Researcher: The target is a CRM domain-containing protein from a Gammaproteobacteria bacterium: MHLSNADKKRFRTIGHKLNPVVIIAQKGLTENIRKEIERALTKQEVIKIKLITCSREDKKAMTEFICGKFGAQCIQSIGHMILLYRSSQKAEPRSS

The starting nanobody, numbered sequentially, is: QVQLQESGGGLVQAGGSLRLSCVASGRISSSAMDVWFRQAPGKERKFVAAIQGNSISYAESVKGRFTISRDNAKNTVHLQMNSLKPEDTAVYYCHSINFPRSLPYWGKGTQVTVSS

The two are predicted to dock like this:
């Protein structure tokens, strides 16, 4: 399901109060971090992740990588934080 | 220091294929994330594909047509581009994000031009 601009604004307001579920730093996107992101997205449609990178382009690259990997949409990117959305109504099929 | 060198660009007709390579001239951490970006004239650089370990991600616009792979023995990342469209015309850049030190490495780019 696609988010409308109004839905994005609403979720950004909710997300402002969230604590990051993971911090991606020196070791990158480790196996444990991947599992935790999946668990968090299974429980909540909106999660916050802290990305510690050395450039805007690195943050953009990591954000796009995460979104593609988890079937999520980045709805906000400010400072070291990103807000991800994934609909709970649509499960990503493992086997097709 | 690590240098990245892209190759494999060129002129190709729509529907054709190209294979880009990115060779690193030094050691890159096994945990590094290797990324292909592209930049069309007058536009910002856009994500194309990334690989980190066994995890791979693609931009929606290239899914099913492009394949990223890594040859660790040769310290090389490849981008196989099939079913090319004029919209794929851009300079393609190889980029590596070297965790844990967070030192970014960029290549100089290779031009891909897809004619109709």
């Amino acid at each position: 399901m696609h988010l409308s601009n109004a839905d994005k604004k609403r979720f950004r307001t909710i997300g402002h109060k969230l604590n990051p579920v993971v911090i991606i730093a020196q070791k990158g996107l480790t196996e444990n971090i991947r599992k935790e992101i999946e668990r968090a997205l299974t429980k909540q449609e909106v999660i916050k992740i802290k990305l510690i990178t050395c450039s805007r382009e690195d943050k953009k690259a990591m954000t796009e990588f995460i979104c593609g990997k988890f079937g999520a949409q980045c709805i906000q990117s400010i400072g070291h934080m990103i807000l991800l959305y994934r609909s709970s109504q649509k499960a990503e099929p493992r086997s097709s | 220091q690590v240098q990245l060198q892209e190759s494999g660009g060129g002129l190709v007709q729509a529907g054709g294929s190209l294979r880009l390579s990115c060779v690193a001239s030094g050691r890159i951490s096994s945990s590094a994330m290797d990324v292909w970006f592209r930049q069309a004239p007058g536009k910002e650089r856009k994500f194309v594909a990334a690989i980190q370990g066994n995890s791979i991600s693609y931009a929606e616009s290239v899914k099913g047509r492009f394949t990223i792979s890594r040859d660790n023995a040769k310290n090389t990342v490849h981008l196989q581009m099939n079913s090319l469209k004029p919209e794929d015309t851009a300079v393609y850049y190889c980029h590596s994000i070297n965790f844990p030190r967070s030192l970014p490495y960029w290549g100089k780019g290779t031009q891909v031009t897809v004619s109709s």

Modeller: Every structure and outcome here comes from computational prediction, and none is confirmed by experiment.

Researcher: What happens when the binder takes p.Ala50Ile and p.Ser55Met in CDR2, with p.His95Tyr in CDR3?

Modeller: That design scores below the starting sequence. All three side chains grow, but neither binder can be placed reliably on the target, so no contact explains the drop.

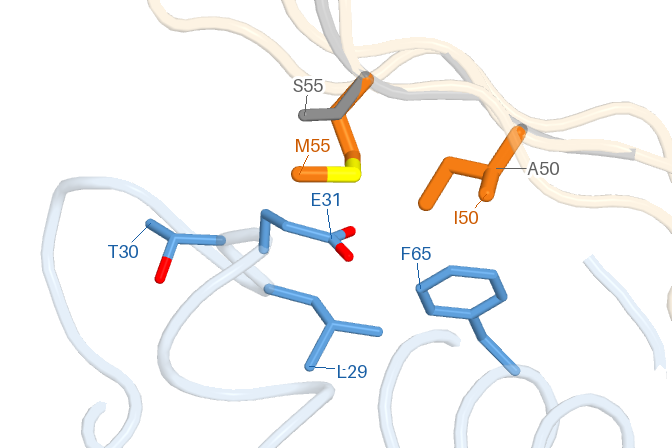
Binder mutations p.Ser55Met and p.Ala50Ile near target Leu29, Thr30, Glu31 and Phe65, with the old binder overlaid on the new pose (old side chains gray, new orange, target blue). Here and below, any dashes link polar atoms that lie close in one sampled model; a bond that most other predictions lack is treated as absent in the text.

Researcher: How about p.Ala50Met, p.Gln52Leu and p.Pro100Ser?

Modeller: This is expected to be a weaker binder than the start. CDR2 becomes more hydrophobic and CDR3 loses a rigid proline, but the binding position stays uncertain and the effects can't be separated.

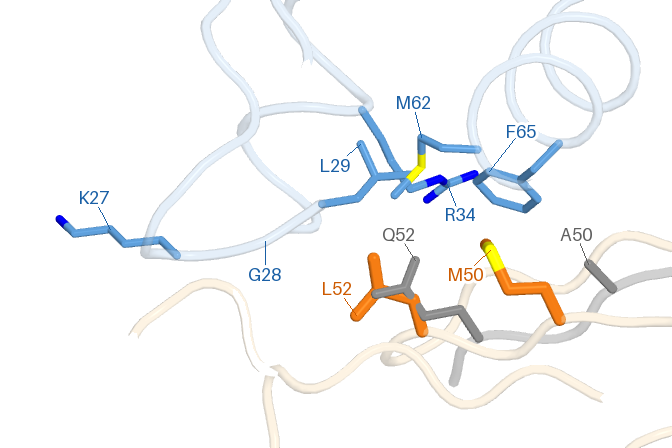
Binder mutations p.Gln52Leu and p.Ala50Met with target Lys27, Gly28, Leu29, Arg34, Met62 and Phe65.

Researcher: What does p.Phe99Leu do alone in CDR3?

Modeller: It scores about level with the start, which remains the parent sequence. The leucine, smaller than the ring it replaces, finds no consistent partner on the target.

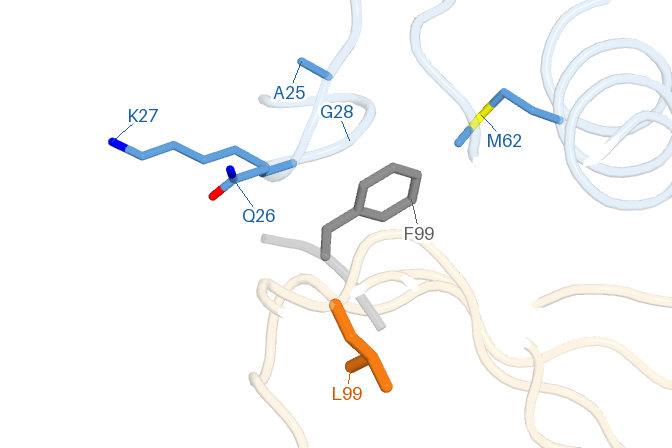
Binder mutation p.Phe99Leu beside target residues Ala25 to Gly28 and Met62.

Researcher: And p.Phe99Trp, with p.Ser55Ala and p.Ser102Lys?

Modeller: Again the score hardly moves, and the parent sequence stays. A larger ring and a positive charge in CDR3, with one hydroxyl fewer in CDR2, leave the placement unresolved.

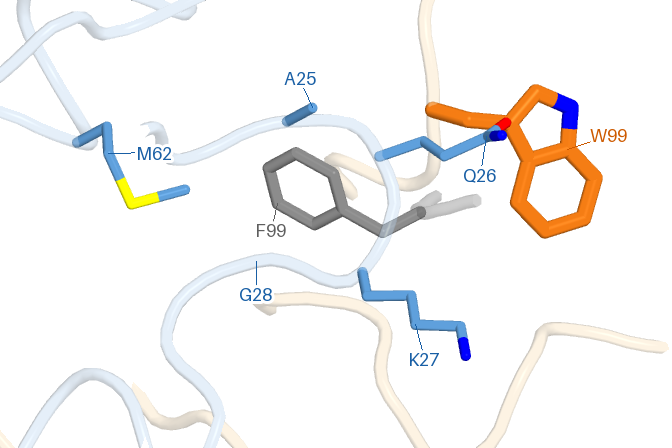
Binder mutation p.Phe99Trp beside target residues Ala25 to Gly28 and Met62.

Researcher: What about p.Ala50Leu, p.Pro100Arg and p.Pro104Asn?

Modeller: Together they score below the parent sequence. Replacing both CDR3 prolines could loosen the loop, and position 50 grows too, but there are no dependable contacts to point to a cause.

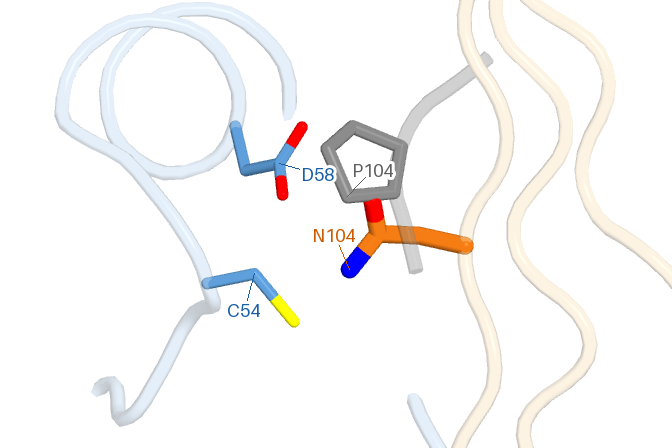
Binder mutation p.Pro104Asn near target Cys54 and Asp58.

Researcher: What if p.Ala50Leu is the only mutation?

Modeller: A weaker binder than the parent sequence is expected. The placement is still uncertain, but this drop belongs to one position. With isoleucine and methionine also appearing there in poorer designs, I infer that binder position 50 has little room.

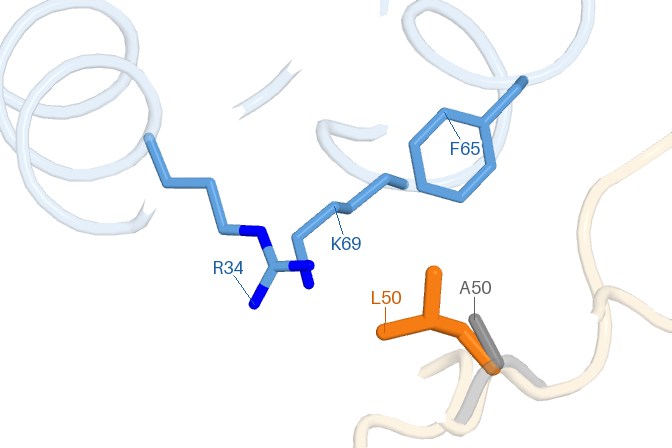
Binder mutation p.Ala50Leu near target Arg34, Phe65 and Lys69, with the old binder overlaid on the new pose.

Researcher: How does p.Ser57Arg in CDR2 fare?

Modeller: It scores below the parent sequence. A small polar residue becomes long and positively charged, and without a trustworthy complex I can't tell whether size or charge matters.

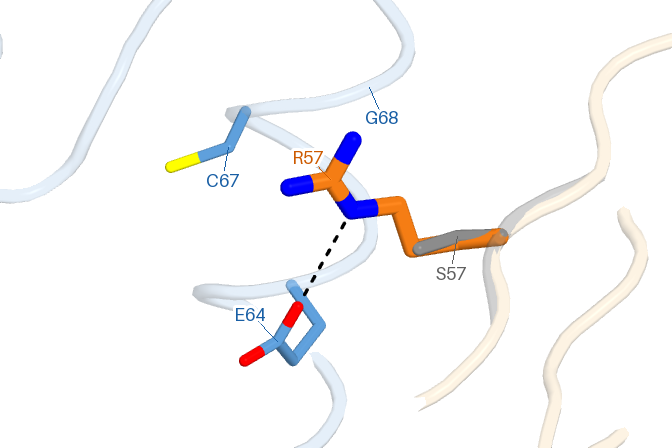
Binder mutation p.Ser57Arg near target Glu64, Cys67 and Gly68, with the old binder overlaid on the new pose.

Researcher: Suppose CDR3 takes p.Ile97Val, p.Pro100Gly and p.Pro104Ala.

Modeller: The score is essentially unchanged, so the start is still the parent sequence. Trimming these side chains and freeing the backbone produces no well-defined interface.

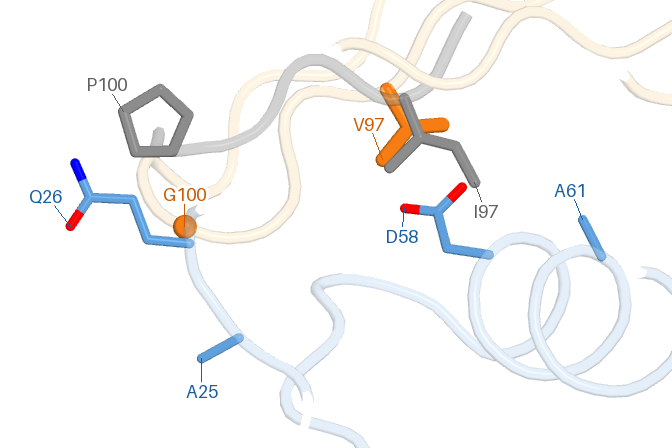
Binder mutations p.Ile97Val and p.Pro100Gly with target Ala25, Gln26, Asp58 and Ala61.

Researcher: What about p.Ser55Ile in CDR2?

Modeller: This design scores above the start and becomes the parent sequence. The binder now has a defined position, with its Ile55 against target Leu29, Phe65 and Lys69. Those offer two hydrophobic side chains and, in lysine, a hydrocarbon stem, so a branched nonpolar residue probably anchors CDR2 where serine offers little surface.

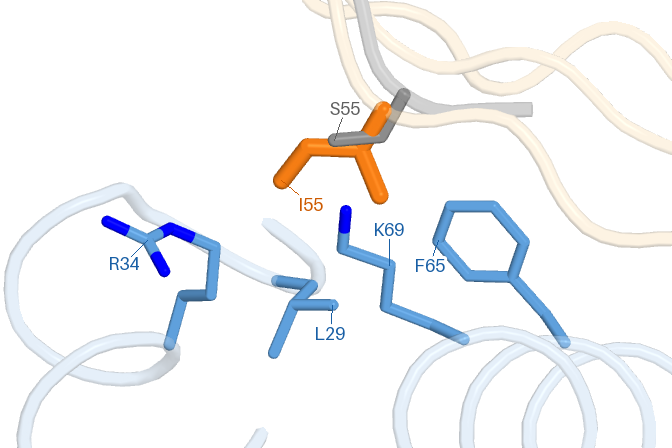
Binder mutation p.Ser55Ile with target Leu29, Arg34, Phe65 and Lys69.

Researcher: On that background, what do p.Met33Leu and p.Val35Leu in CDR1 do with p.Phe99Leu?

Modeller: The result is expected to be a stronger binder, and all three carry forward. Binder Leu33 keeps methionine's contacts with target Met62 and Phe65 but lets go of Ala61. Binder Leu35 reaches that alanine, whereas valine had no regular partner. Binder Leu99 retains only target Gln26, where phenylalanine also met Lys27 and Gly28, and binder His95 loses a hydrogen bond to target Asp58. A better hydrophobic fit on the helix may outweigh those losses, though no single mutation can be credited.

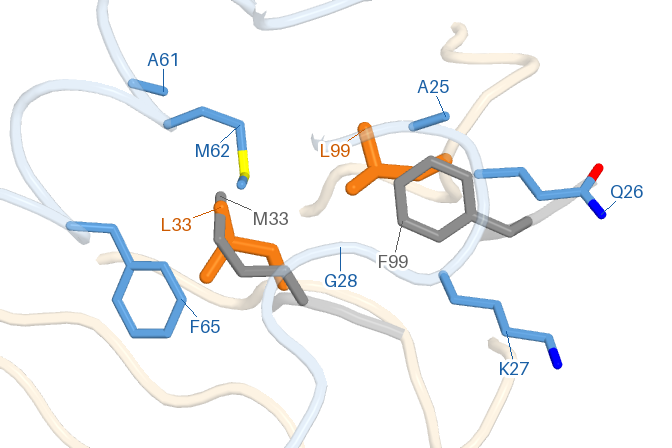
Binder mutations p.Phe99Leu and p.Met33Leu with target residues Ala25 to Gly28, Ala61, Met62 and Phe65.

Researcher: What comes of p.Ser57Leu, p.Leu99Thr and p.Ser102Gly?

Modeller: They score far below the parent sequence, and the placement becomes unreliable. In the parent, binder Ser57 lies against target Phe65, Gly68 and Lys69 and hydrogen-bonds to the backbone of Phe65 and Lys69. Leucine may be too bulky there. But the binder's Leu99, against target Gln26, and Ser102, grazing target Cys54 and Asp58, change as well.

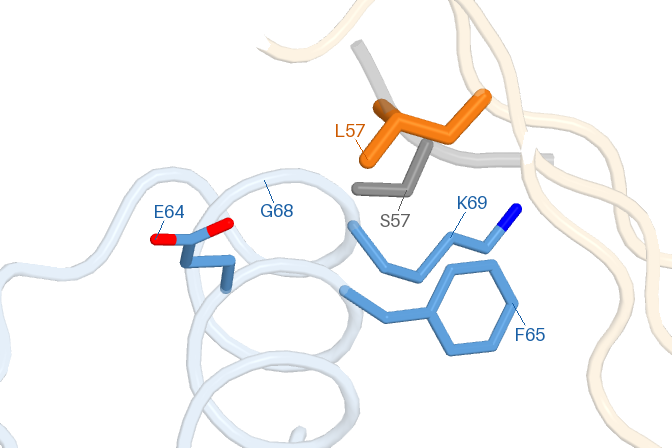
Binder mutation p.Ser57Leu with target Glu64, Phe65, Gly68 and Lys69.

Researcher: And p.Leu99Tyr by itself?

Modeller: It scores roughly the same as the parent sequence and isn't kept. Where leucine meets only target Gln26, tyrosine also reaches target Ile24, Ala25, Ile52, Thr53 and Met62, hydrogen-bonding to the backbone of both isoleucines. Binder Phe47 gains contact with target Phe65 too. The contacts don't explain why so much added surface brings no gain.

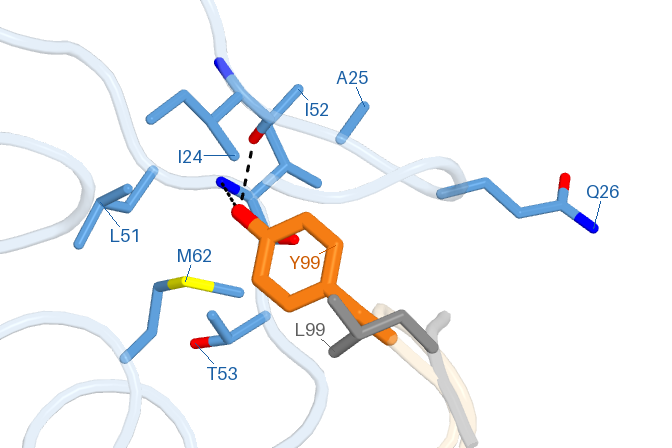
Binder mutation p.Leu99Tyr with target Ile24, Ala25, Gln26, Leu51, Ile52, Thr53 and Met62.

Researcher: How about p.Ile55Leu, p.Pro100Ala and p.Ser102Phe?

Modeller: Expect a weaker binder than the parent sequence. Binder Leu55 keeps target Leu29 and Phe65 but loses Lys69. Binder Ala100 trades proline's packing against target Gln26 for a hydrogen bond from its own backbone. Binder Phe102 spreads over target Gln26, Ile52, Thr53 and Cys54, leaving behind serine's light touch on Asp58. Isoleucine's shape may suit position 55 better, or the new ring may fit awkwardly.

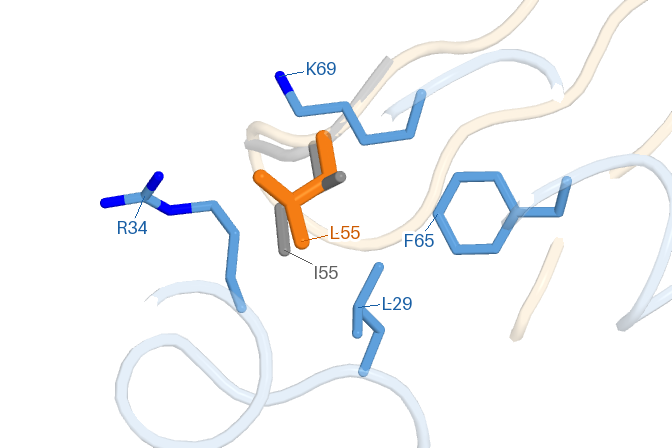
Binder mutation p.Ile55Leu with target Leu29, Arg34, Phe65 and Lys69.

Researcher: What is the effect of p.Gln52Leu, p.Leu99Ile and p.Ser102Ala?

Modeller: The design scores far below the parent sequence, with no dependable placement. In the parent, binder Gln52 hydrogen-bonds to the backbone of target Lys27 and Leu29 while resting against Gly28, Leu29 and Phe65. Leucine's side chain can't make those bonds, which is a plausible cause. The CDR3 mutations, beside target Gln26, Cys54 and Asp58, could also contribute.

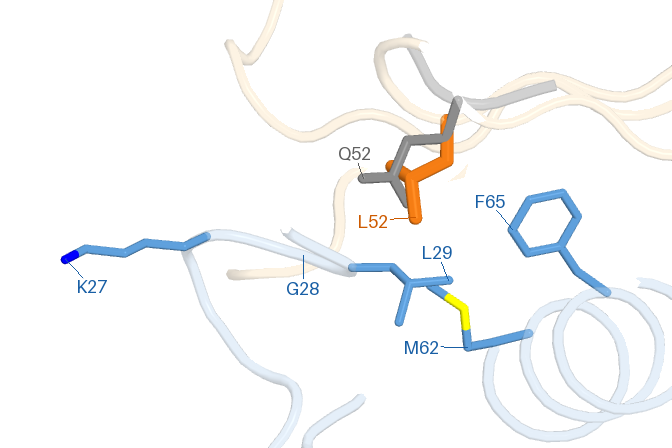
Binder mutation p.Gln52Leu with target Lys27, Gly28, Leu29, Met62 and Phe65.

Researcher: What does p.Ala50Tyr do?

Modeller: It is expected to be a much weaker binder than the parent sequence. Binder Ala50 sits directly against target Phe65, and with tyrosine the complex is no longer well defined. The ring probably can't fit there, in line with the other large residues at this position.

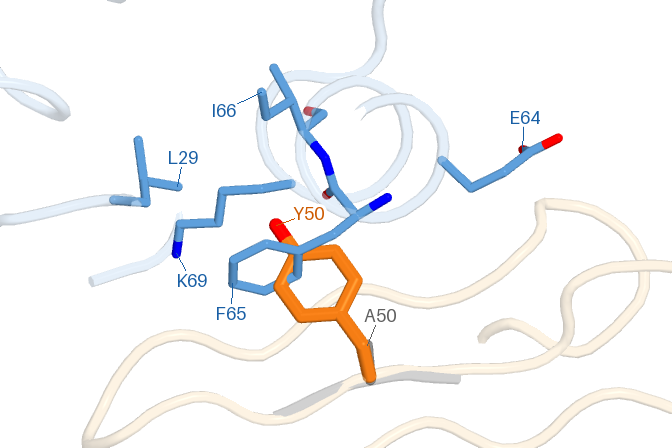
Binder mutation p.Ala50Tyr, overlaid on the earlier design's pose, with target Leu29, Glu64, Phe65, Ile66 and Lys69.

Researcher: And p.Pro100Ala with p.Pro104Gln?

Modeller: This pair scores far above the parent sequence and takes its place. Binder Ala100 only brushes target Gln26, which proline pressed against. Binder Gln104 comes lightly alongside target Ser55, Glu57 and Asp58, where proline had no lasting contact. Such faint contacts don't account for so large a gain. CDR3 may settle better with a polar amide facing the acidic patch, but earlier designs lacking both prolines, on a different background, show no benefit.

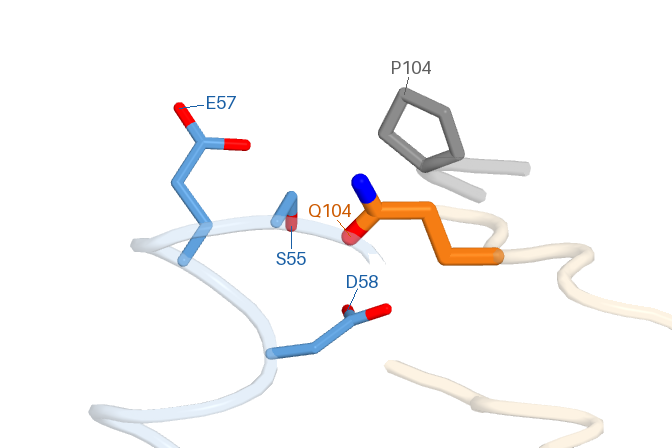
Binder mutation p.Pro104Gln with target Ser55, Glu57 and Asp58.

Researcher: What happens with p.Gly53Tyr, p.Ile56Thr and p.Ser57Gly in CDR2?

Modeller: A stronger binder is expected, and this becomes the parent sequence. Binder Tyr53 covers target Leu29 and Thr30 and hydrogen-bonds to the Lys27 backbone, where glycine had no regular contact. Binder Thr56 grazes target Phe65 and Lys69, as isoleucine did. Binder Gly57 gives up serine's hydrogen bonds and only skims the helix. In CDR3, Leu99 gains packing against target Asp58 and Gln104 hydrogen-bonds to it. The tyrosine is a plausible contributor, though its effect isn't isolated.

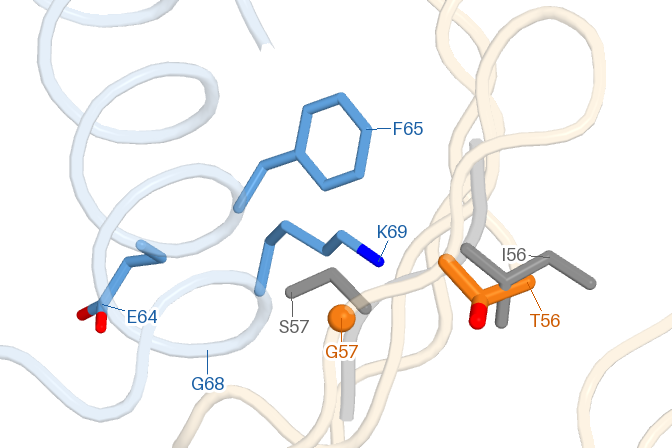
Binder mutations p.Ser57Gly and p.Ile56Thr with target Glu64, Phe65, Gly68 and Lys69.

Researcher: What about p.Ala50Leu with p.Ile97Gly?

Modeller: That scores far below the parent sequence. Binder Leu50 meets target Met62 as well as Phe65, while Gly97 only grazes target Cys54 and Asp58, losing isoleucine's packing on the latter. The binder shifts. Its Leu33 moves from target Ala61 and Phe65 to Asp58, its Phe37 replaces Leu35 on Ala61, and its Gln52 gains a hydrogen bond to the target Gln26 backbone. Extra bulk at 50 and a gap at 97 could both unseat CDR1.

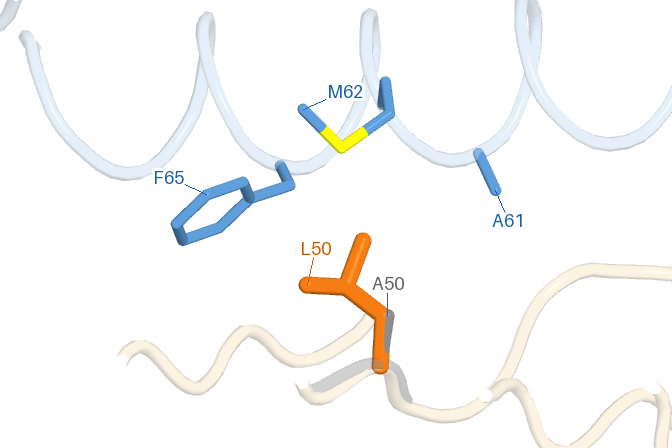
Binder mutation p.Ala50Leu with target Ala61, Met62 and Phe65, with the old binder overlaid on the new pose.

Researcher: Which design is best overall?

Modeller: The one carrying p.Met33Leu, p.Val35Leu, p.Gly53Tyr, p.Ser55Ile, p.Ile56Thr, p.Ser57Gly, p.Phe99Leu, p.Pro100Ala and p.Pro104Gln. It scores far above the start, and its interface is predicted with confidence.

Its sequence is: QVQLQESGGGLVQAGGSLRLSCVASGRISSSALDLWFRQAPGKERKFVAAIQYNITGYAESVKGRFTISRDNAKNTVHLQMNSLKPEDTAVYYCHSINLARSLQYWGKGTQVTVSS

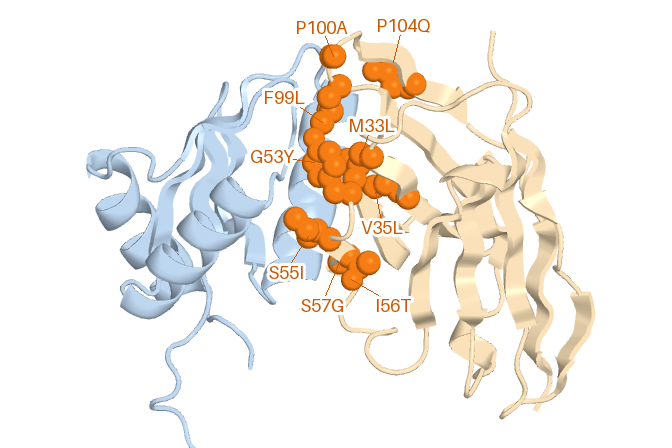
The whole final complex, with the target pale blue, the binder pale orange and side chains that differ from the start as orange spheres.

Researcher: What does this target want from a binder?

Modeller: The predictions favor medium-sized hydrophobic side chains over target Leu29, Ala61, Met62 and Phe65. Binder Ile55 has the clearest individual support, while Leu33 and Leu35 cover the helix and Ala50 fits close against target Phe65.

The target loop from Lys27 to Leu29 offers backbone hydrogen bonds, which binder Gln52 and Tyr53 take up. The acidic patch is met by polar partners: binder His95 and Trp106 hydrogen-bond to target Glu57, and binder Ser102 and Gln104 to target Asp58. Binder Ile97 and Leu99 add packing beside them, though position 99 also tolerates tyrosine.

The predictions argue against enlarging binder position 50 and against arginine at 57. More tentatively, since these mutations come in groups, they disfavor leucine at 52 or 57 and glycine at 97. Extra contacts alone do not make a design score higher.